Client: The target is UPF0102 protein IAD32_00390, from Oscillospiraceae: MDQKKETGIHGEQYVAEYLLQNGYIMKARNFHSRYGEIDLIAEKNGVLAFIEVKTRKKGAAVRPEEAVTRAKQQKLLKTAFVYLQQKNTALQPRFDVAEVWVSPSDGKPVEIRYIINAFGQEEKEYAAF

The starting minibinder has 63 residues: MTEEEKAFKPLREFLMRTALDLVNWGDYEKAYEIAKFLLKKSPRLMAPFYEKVKNIYEKWKNQ

Computed backbone of the complex, before any changes:
């Protein structure tokens, strides 16, 4: 198995466990559409969180603002809409990022930073409507 | 307004913003799909929004 693929599997599972420990109910894992994938979908307190998992090796150079790119945001929004069409839900959608650091030696998770509401929808461009 | 209509408001507003984002990013087809979904869920409330997105989609489609 590819080390990068195995490392990502460990990171994603670690986030799933973190969410459960923090009172989330898991709704889906690796939800796929023709536009892309959402790593984890979970709910808590009236919110439906769509979570992107980013796995990094501990000790690598750190960038203070690794934002979700516009292209990735577009794919996430379209994939989230596919999910929402399939569900009869009134939950408030939210997009989160989970950053996971893994040990360079064995790829096991050692740290997580969970970012609630990692990107939002822009307002100003809607005035044209 | 029914309890279902009130409960749908957060998702309705999210999807309206999503459709507008997609218009802004040039994905008029997906924006139109969202507008159609919203119209089905809340016909009277969403008709004006639907018509605006439909007009944008049709102008793009006819170029």
């Amino acid at each position: 198995m590819d080390q990068k693929k195995e490392t990502g599997i460990h990171g994603e599972q670690y986030v799933a466990e973190y969410l459960l420990q923090n009172g989330y109910i898991m709704k889906a894992r690796n939800f796929h559409s023709r536009y892309g994938e959402i790593d984890l979908i979970a709910e808590k307190n009236g919110v439906l969180a769509f979570i992107e998992v980013k796995t990094r090796k501990k000790g690598a150079a750190v960038r203070p603002e690794e934002a979700v790119t516009r292209a990735k945001q577009q794919k996430l929004l379209k994939t989230a809409f596919v999910y929402l069409q399939q569900k009869n839900t009134a939950l408030q959608p939210r997009f989160d990022v989970a950053e996971v650091w893994v040990s360079p030696s064995d790829g096991k998770p050692v740290e997580i930073r969970y970012i609630i509401n990692a990107f939002g929808q822009e307002e100003k461009e809607y005035a044209a409507f | 307004m029914t309890e279902e209509e009130k409960a749908f408001k957060p998702l309705r507003e999210f999807l309206m913003r999503t459709a507008l984002d997609l218009v802004n990013w040039g994905d008029y087809e997906k924006a139109y799909e969202i507008a159609k979904f919203l119209l089905k869920k809340s016909p009277r409330l969403m008709a004006p929004f639907y018509e605006k997105v439909k007009n944008i989609y049709e102008k793009w489609k006819n170029q």

What does the site look like?

Consultant: The structures and binding effects we discuss are all computed, and none is measured. The binder's first helix lays Leu11, Phe14, Leu15 and Thr18 across a hydrophobic patch formed by the target's helical Leu77, Phe81 and Leu84 and its strand residues Pro93 and Phe95. Binder Trp25 lies along the same target helix, and binder Asp27 forms a salt bridge with target Lys78. The binder's second helix also covers target Phe81, while its first and third helices meet target Phe129.

Client: The first trial is p.Leu20Ile, in the first helix. How does it fare?

Consultant: It is predicted to strengthen binding, and it becomes the working design. Like leucine, isoleucine rests against target Tyr126 and Phe129. Nearby, binder Lys52 gains a hydrogen bond to the backbone of Phe129, and binder Val53 packs against that residue. The different branching may help seat the target's end against the third helix.

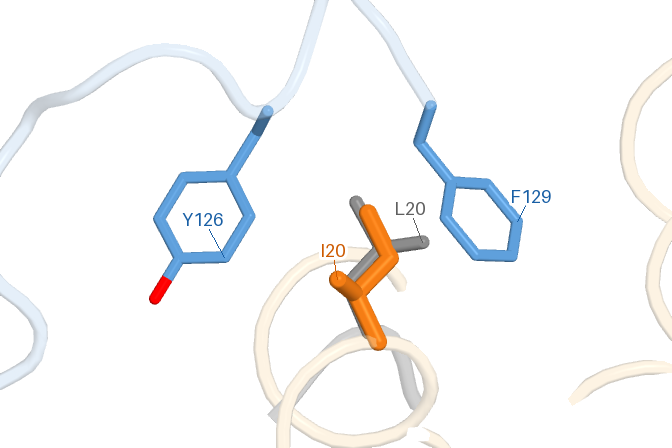
The mutation p.Leu20Ile beside target Tyr126 and Phe129, with the old side chain gray, the new one orange and target residues blue. Dashes in these pictures mark polar contacts in a single prediction; the text counts only contacts that most of the models share.

Client: What about p.Lys30Val, in the second helix?

Consultant: It is computed to be favorable and is carried forward. Lysine hydrogen-bonds to target Tyr35 and touches Lys78 and Phe81, but its positive charge sits close to target Arg34. Valine keeps the packing with Tyr35 and Lys78, so relief from repulsion plausibly outweighs the lost contacts. Binder Arg17 also gains a hydrogen bond to target Gln121, and binder Asp21 leaves target Tyr126 for a salt bridge with Lys124.

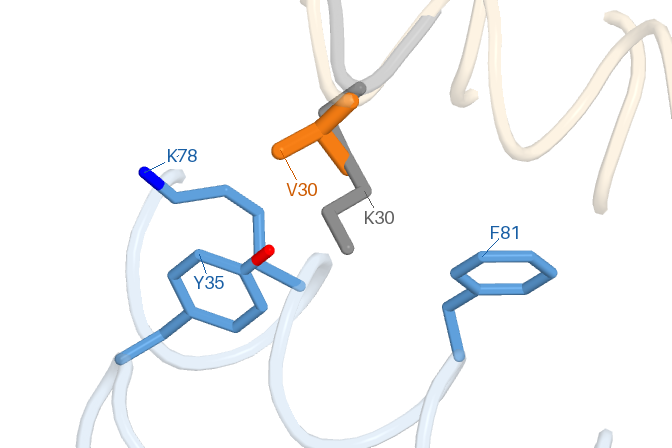
The mutation p.Lys30Val with target Tyr35, Lys78 and Phe81.

Client: Back in the first helix, what does p.Ile20Arg do?

Consultant: Predicted binding is about the same, so Ile20 stays. Arginine still lies against target Tyr126 and Phe129, perhaps using its long hydrocarbon stem, but leaves Lys124. The binder's Asp21 salt bridge and Lys52 hydrogen bond disappear without an evident net cost.

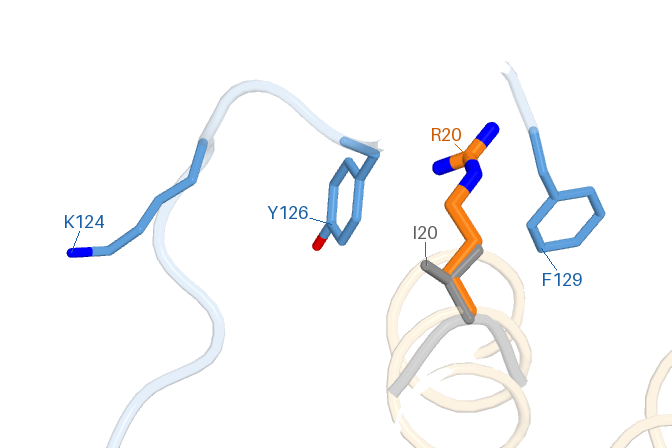
The mutation p.Ile20Arg with target Lys124, Tyr126 and Phe129.

Client: And p.Phe8Asp, earlier in that helix?

Consultant: It is computed to be neutral and is not kept. Phenylalanine only grazes target Thr89, and aspartate only grazes Ala90. Such a peripheral position may explain why a drastic change in chemistry matters little, although binder Arg17 loses its hydrogen bond to target Gln121.

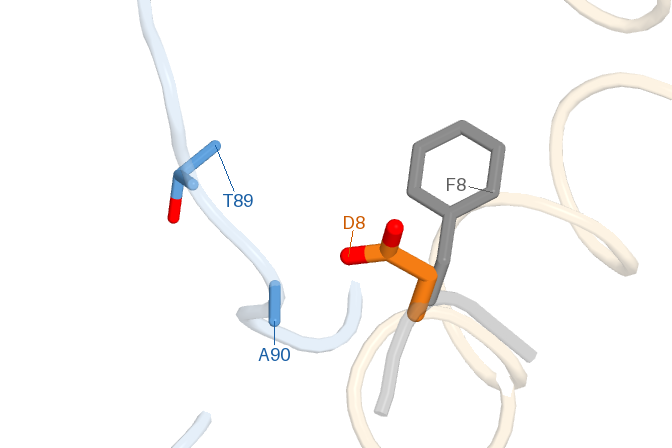
The mutation p.Phe8Asp with target Thr89 and Ala90.

Client: How does p.Leu11Val + p.Asp21Ile do, with both in the first helix?

Consultant: It gives a predicted gain, and both mutations join the working design. Val11 keeps leucine's contacts with target Leu84 and Pro93 and adds the loop residues Thr89 and Ala90. Ile21 trades the salt bridge to target Lys124 for packing against Glu125 and Tyr126. Binder Asn24 and Trp25 gain hydrogen bonds to Glu125, though some packing is lost, including binder Phe14 against target Leu77. A better nonpolar fit at either position could be responsible, and neither mutation is tested alone.

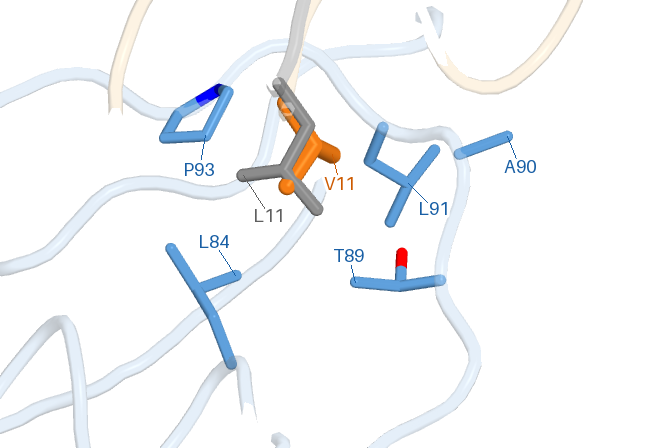
The mutation p.Leu11Val with target Leu84, Thr89, Ala90, Leu91 and Pro93.

Client: What happens with p.Phe37Tyr, in the second helix?

Consultant: The prediction is essentially unchanged, and Phe37 remains. Either ring rests against target Phe81 and Gln85. The added hydroxyl finds no hydrogen-bond partner on the target, which suggests that the shared ring does the work.

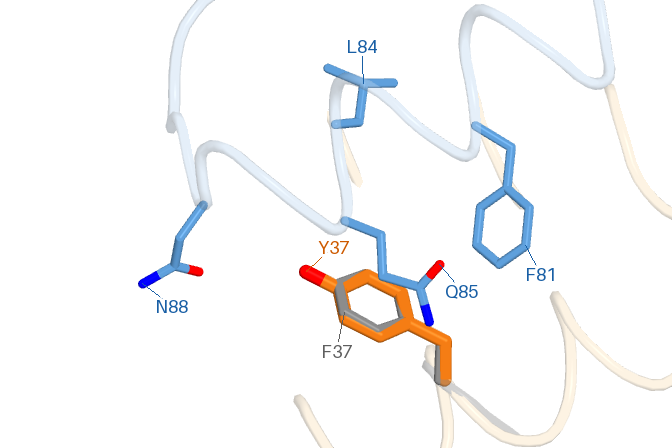
The mutation p.Phe37Tyr with target Phe81, Leu84, Gln85 and Asn88.

Client: And p.Ala7Glu, near the start of the first helix?

Consultant: There is no clear predicted effect, so Ala7 stays. Both side chains merely brush target Ala90, and the new charge picks up no partner across the interface.

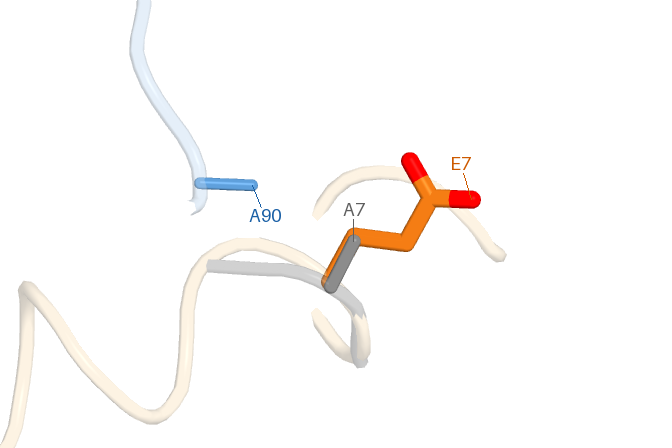
The mutation p.Ala7Glu with target Ala90.

Client: What does p.Thr18Val do, midway along that helix?

Consultant: It is computed to be neutral, and Thr18 is retained. Valine is similar in size and still touches target Leu77, but it lacks the hydroxyl that bonds to target Gln121. Binder Phe14 and Arg17 also let go of Gln121, while binder Ile21 reaches target Leu77 and Gly120. New packing may offset the lost polar contacts.

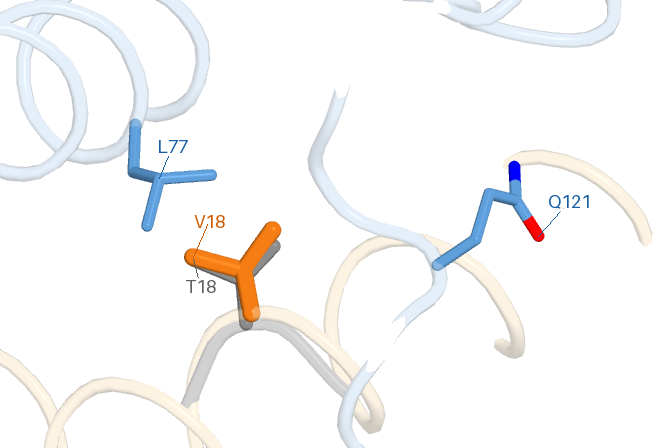
The mutation p.Thr18Val with target Leu77 and Gln121.

Client: Returning to position 8, how does p.Phe8Met fare?

Consultant: Predicted binding stays level, and the working design is unchanged. Flexible methionine settles against target Thr89 and Ala90, where phenylalanine hardly reaches the loop. Together with the aspartate trial, this suggests that the position has little say in the outcome.

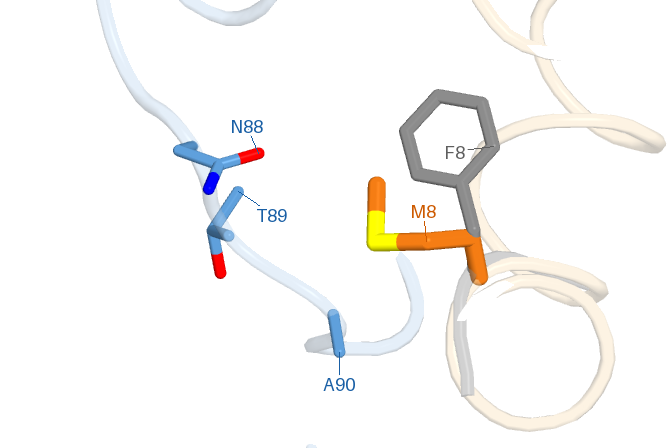
The mutation p.Phe8Met with target Asn88, Thr89 and Ala90.

Client: What about p.Ala7Met + p.Asn24Lys, at opposite ends of the first helix?

Consultant: The pair is computed to make little difference and is set aside. Met7 makes fuller contact with target Ala90, and Lys24 replaces a hydrogen bond to the backbone of target Glu125 with a salt bridge to its side chain. Meanwhile, binder Thr18 loses its bond to target Gln121, and binder Ile21 shifts from target Glu125 and Tyr126 to Gly120. These changes may cancel.

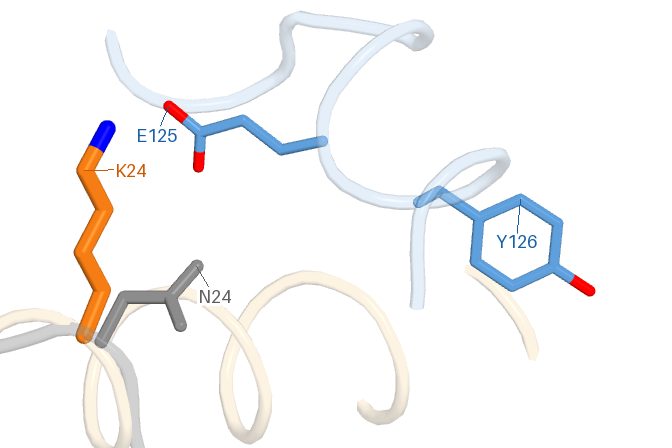
The mutation p.Asn24Lys with target Glu125 and Tyr126.

Client: And p.Val23Trp + p.Lys41Thr, in the first and second helices?

Consultant: There is neither a predicted gain nor a loss, so neither is kept. The large Trp23 ring lies against target Phe129, which valine scarcely reaches, while Thr41 gives up lysine's glancing contact with target Asn88. Binder Leu22 and Val53 gain packing too, so the contacts alone do not explain the flat result.

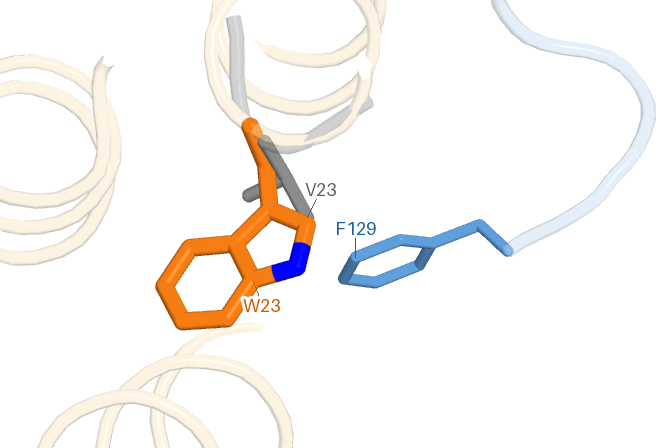
The mutation p.Val23Trp with target Phe129.

Client: How does p.Val30Trp do in the second helix?

Consultant: It is computed to be neutral, leaving Val30 in place. Tryptophan keeps target Tyr35 and Lys78 and adds Phe81. However, binder Leu22 and Asp27 lose packing with Lys78, and binder Glu33 loses it with Phe81. The bulky ring may simply take over surface that its neighbors already cover.

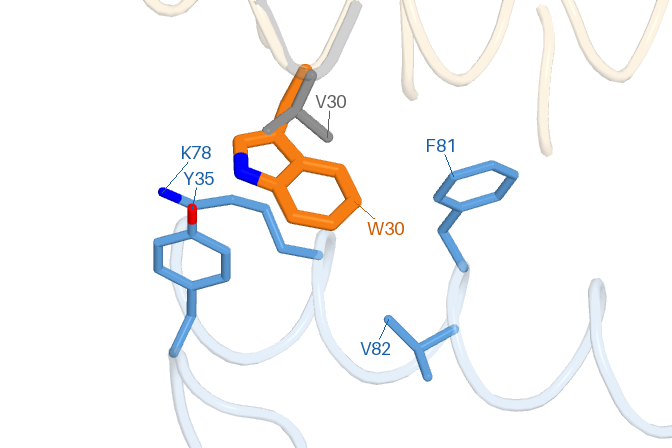
The mutation p.Val30Trp with target Tyr35, Lys78, Phe81 and Val82.

Client: What comes of p.Ile20Arg + p.Pro48Asp, in the first and third helices?

Consultant: Predicted binding is much the same, and the pair is not adopted. Arg20 again preserves the packing with target Tyr126 and Phe129, although binder Arg17 loses its hold on target Gln121 and Tyr126. Neither proline nor aspartate at binder position 48 has a lasting contact with the target.

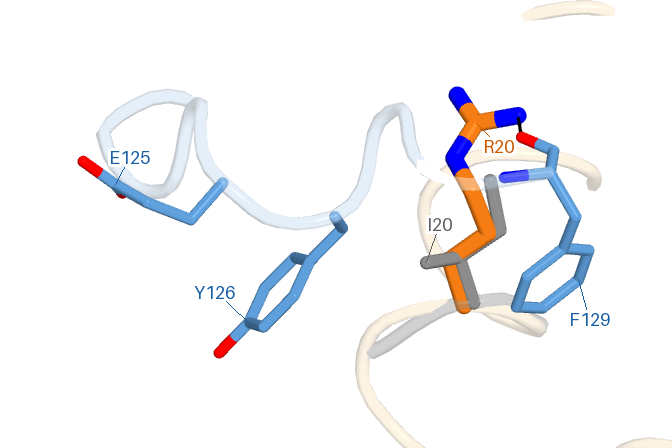
The mutation p.Ile20Arg with target Glu125, Tyr126 and Phe129.

Client: And p.Leu22Tyr + p.Lys52Thr, in those same helices?

Consultant: This is predicted to weaken binding, so the working design stands. Tyr22 keeps leucine's packing with target Lys78, adds Leu77 and makes hydrogen bonds to the target backbone at Gln74 and Lys78. Thr52 still touches target Phe129 but loses lysine's bond to its backbone. Binder Val11, Phe14 and Arg17 also shed some packing. The larger tyrosine may displace the first helix, or threonine may be too short; the trial cannot separate the two.

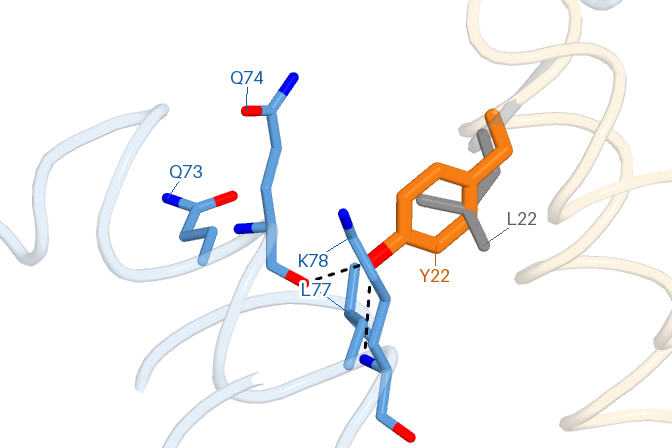
The mutation p.Leu22Tyr with target Gln73, Gln74, Leu77 and Lys78.

Client: What about p.Asp27Ser, in the loop after the first helix?

Consultant: The computed effect is negligible, and Asp27 stays. Aspartate hydrogen-bonds to target Gln74 and forms a salt bridge with Lys78, whereas serine hydrogen-bonds to both. A small polar group appears sufficient here, even without a charge.

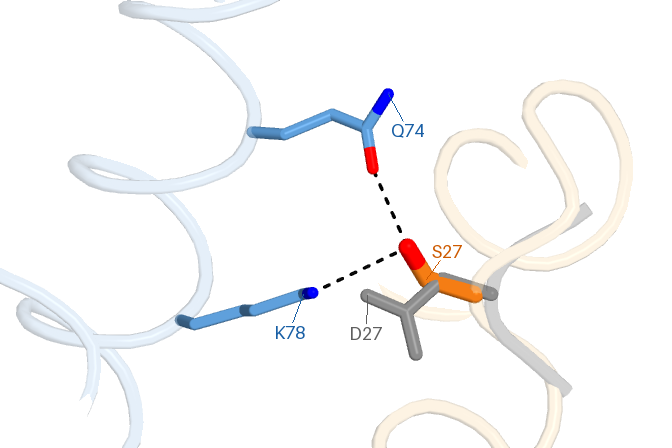
The mutation p.Asp27Ser with target Gln74 and Lys78.

Client: How does p.Val53Asp fare in the third helix?

Consultant: It is computed to be unfavorable and is dropped. Valine only skims target Phe129, and aspartate only skims Tyr126, so the effect is probably indirect. Phe129 loses binder Ile20 and meets binder Met16 and Met46 instead, while binder Arg17 and Ile21 lose packing with target Tyr126 and Glu125, respectively. A charge in this nonpolar neighborhood may disturb how the target's end is held.

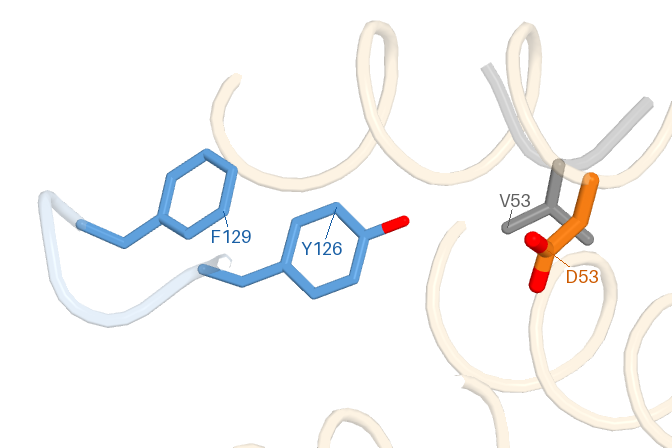
The mutation p.Val53Asp with target Tyr126 and Phe129.

Client: What does p.Ala7Ile + p.Thr18Ile do in the first helix?

Consultant: It leaves predicted binding about level and is not carried forward. Ile7 sits more fully against target Ala90 than alanine does. Ile18 keeps target Leu77 and reaches Phe95, and binder Phe14 gains target Phe50. The hydrogen bonds from binder Thr18 and Arg17 to target Gln121 disappear, suggesting an even exchange of polar contact for nonpolar contact.

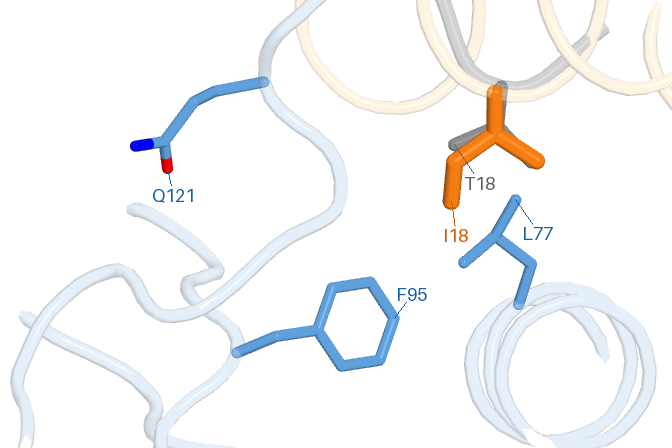
The mutation p.Thr18Ile with target Leu77, Phe95 and Gln121.

Client: And p.Thr18Ile + p.Asn24Asp, also in that helix?

Consultant: It is computed to be neutral, so neither is retained. Ile18 again gains target Phe95 at the expense of Gln121. Asp24 loses asparagine's bond to the backbone of target Glu125 and has only a marginal contact with target Arg70. That bond seems dispensable, at least in this combination.

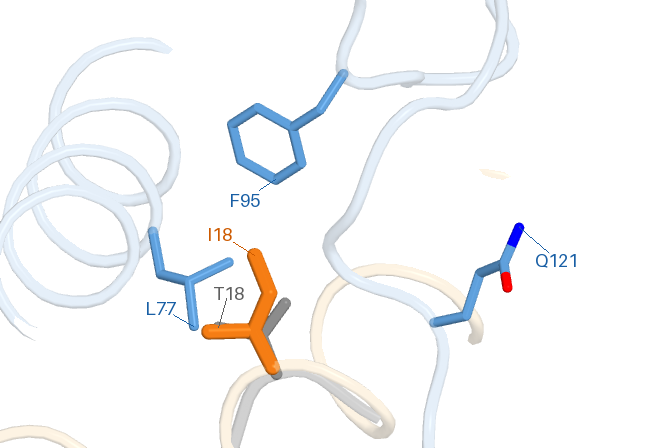
The mutation p.Thr18Ile beside target Leu77, Phe95 and Gln121.

Client: What about p.Thr18Ile + p.Pro48Asn, in the first and third helices?

Consultant: The prediction shows no real change, and the working design stays. Ile18 makes the same exchange of target Gln121 for Phe95, while Asn48, like proline, has no stable partner on the target. Reaching further into the hydrophobic patch brings no predicted gain in any of these pairings.

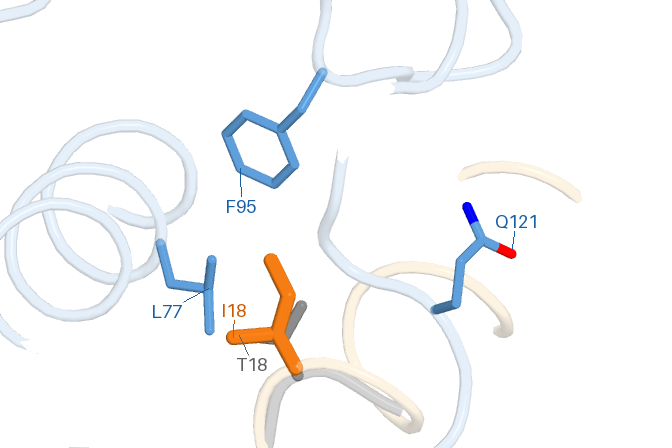
The mutation p.Thr18Ile near target Leu77, Phe95 and Gln121.

Client: Which design comes out best overall?

Consultant: It is the one carrying p.Leu11Val + p.Leu20Ile + p.Asp21Ile + p.Lys30Val: MTEEEKAFKPVREFLMRTAIILVNWGDYEVAYEIAKFLLKKSPRLMAPFYEKVKNIYEKWKNQ

It is predicted to bind far better than the starting design, and its interface is modelled with confidence.

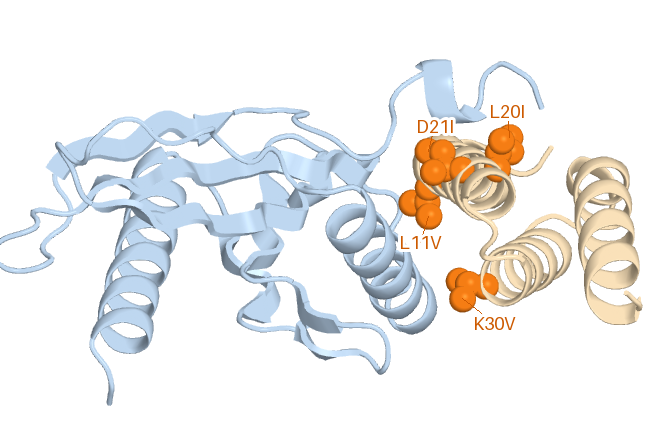
The whole final complex, with the target pale blue, the binder pale orange and side chains that differ from the start as orange spheres.

Client: So what does this target want from a binder?

Consultant: The predictions favor a largely nonpolar face with polar contacts around it. Binder Val11, Phe14 and Leu15 cover the patch around target Leu84 and Pro93, binder Trp25 lies along the target helix from Arg70 to Leu77, and binder Ile34 and Phe37 cover target Phe81. Of these, Phe14, Leu15, Trp25 and Ile34 are never varied, so their importance is inferred from contacts alone.

The predicted gains come with branched nonpolar side chains on the binder: isoleucine at 20, valine at 30, and valine at 11 together with isoleucine at 21. Arginine serves about as well at 20, as does tryptophan at 30. The apparent needs are therefore suitable packing against target Tyr126 and Phe129, and no positive charge beside target Arg34. Binder position 18 accepts threonine or a branched nonpolar residue, and 27 accepts aspartate or serine. The changes tried at binder positions 7, 8, 23, 41 and 48 offer no predicted advantage.

The predictions disfavor aspartate at binder position 53, and tyrosine at 22 combined with threonine at 52. They favor keeping Leu22, Lys52 and Val53, and they give no reason to add bulk merely to touch more of the target.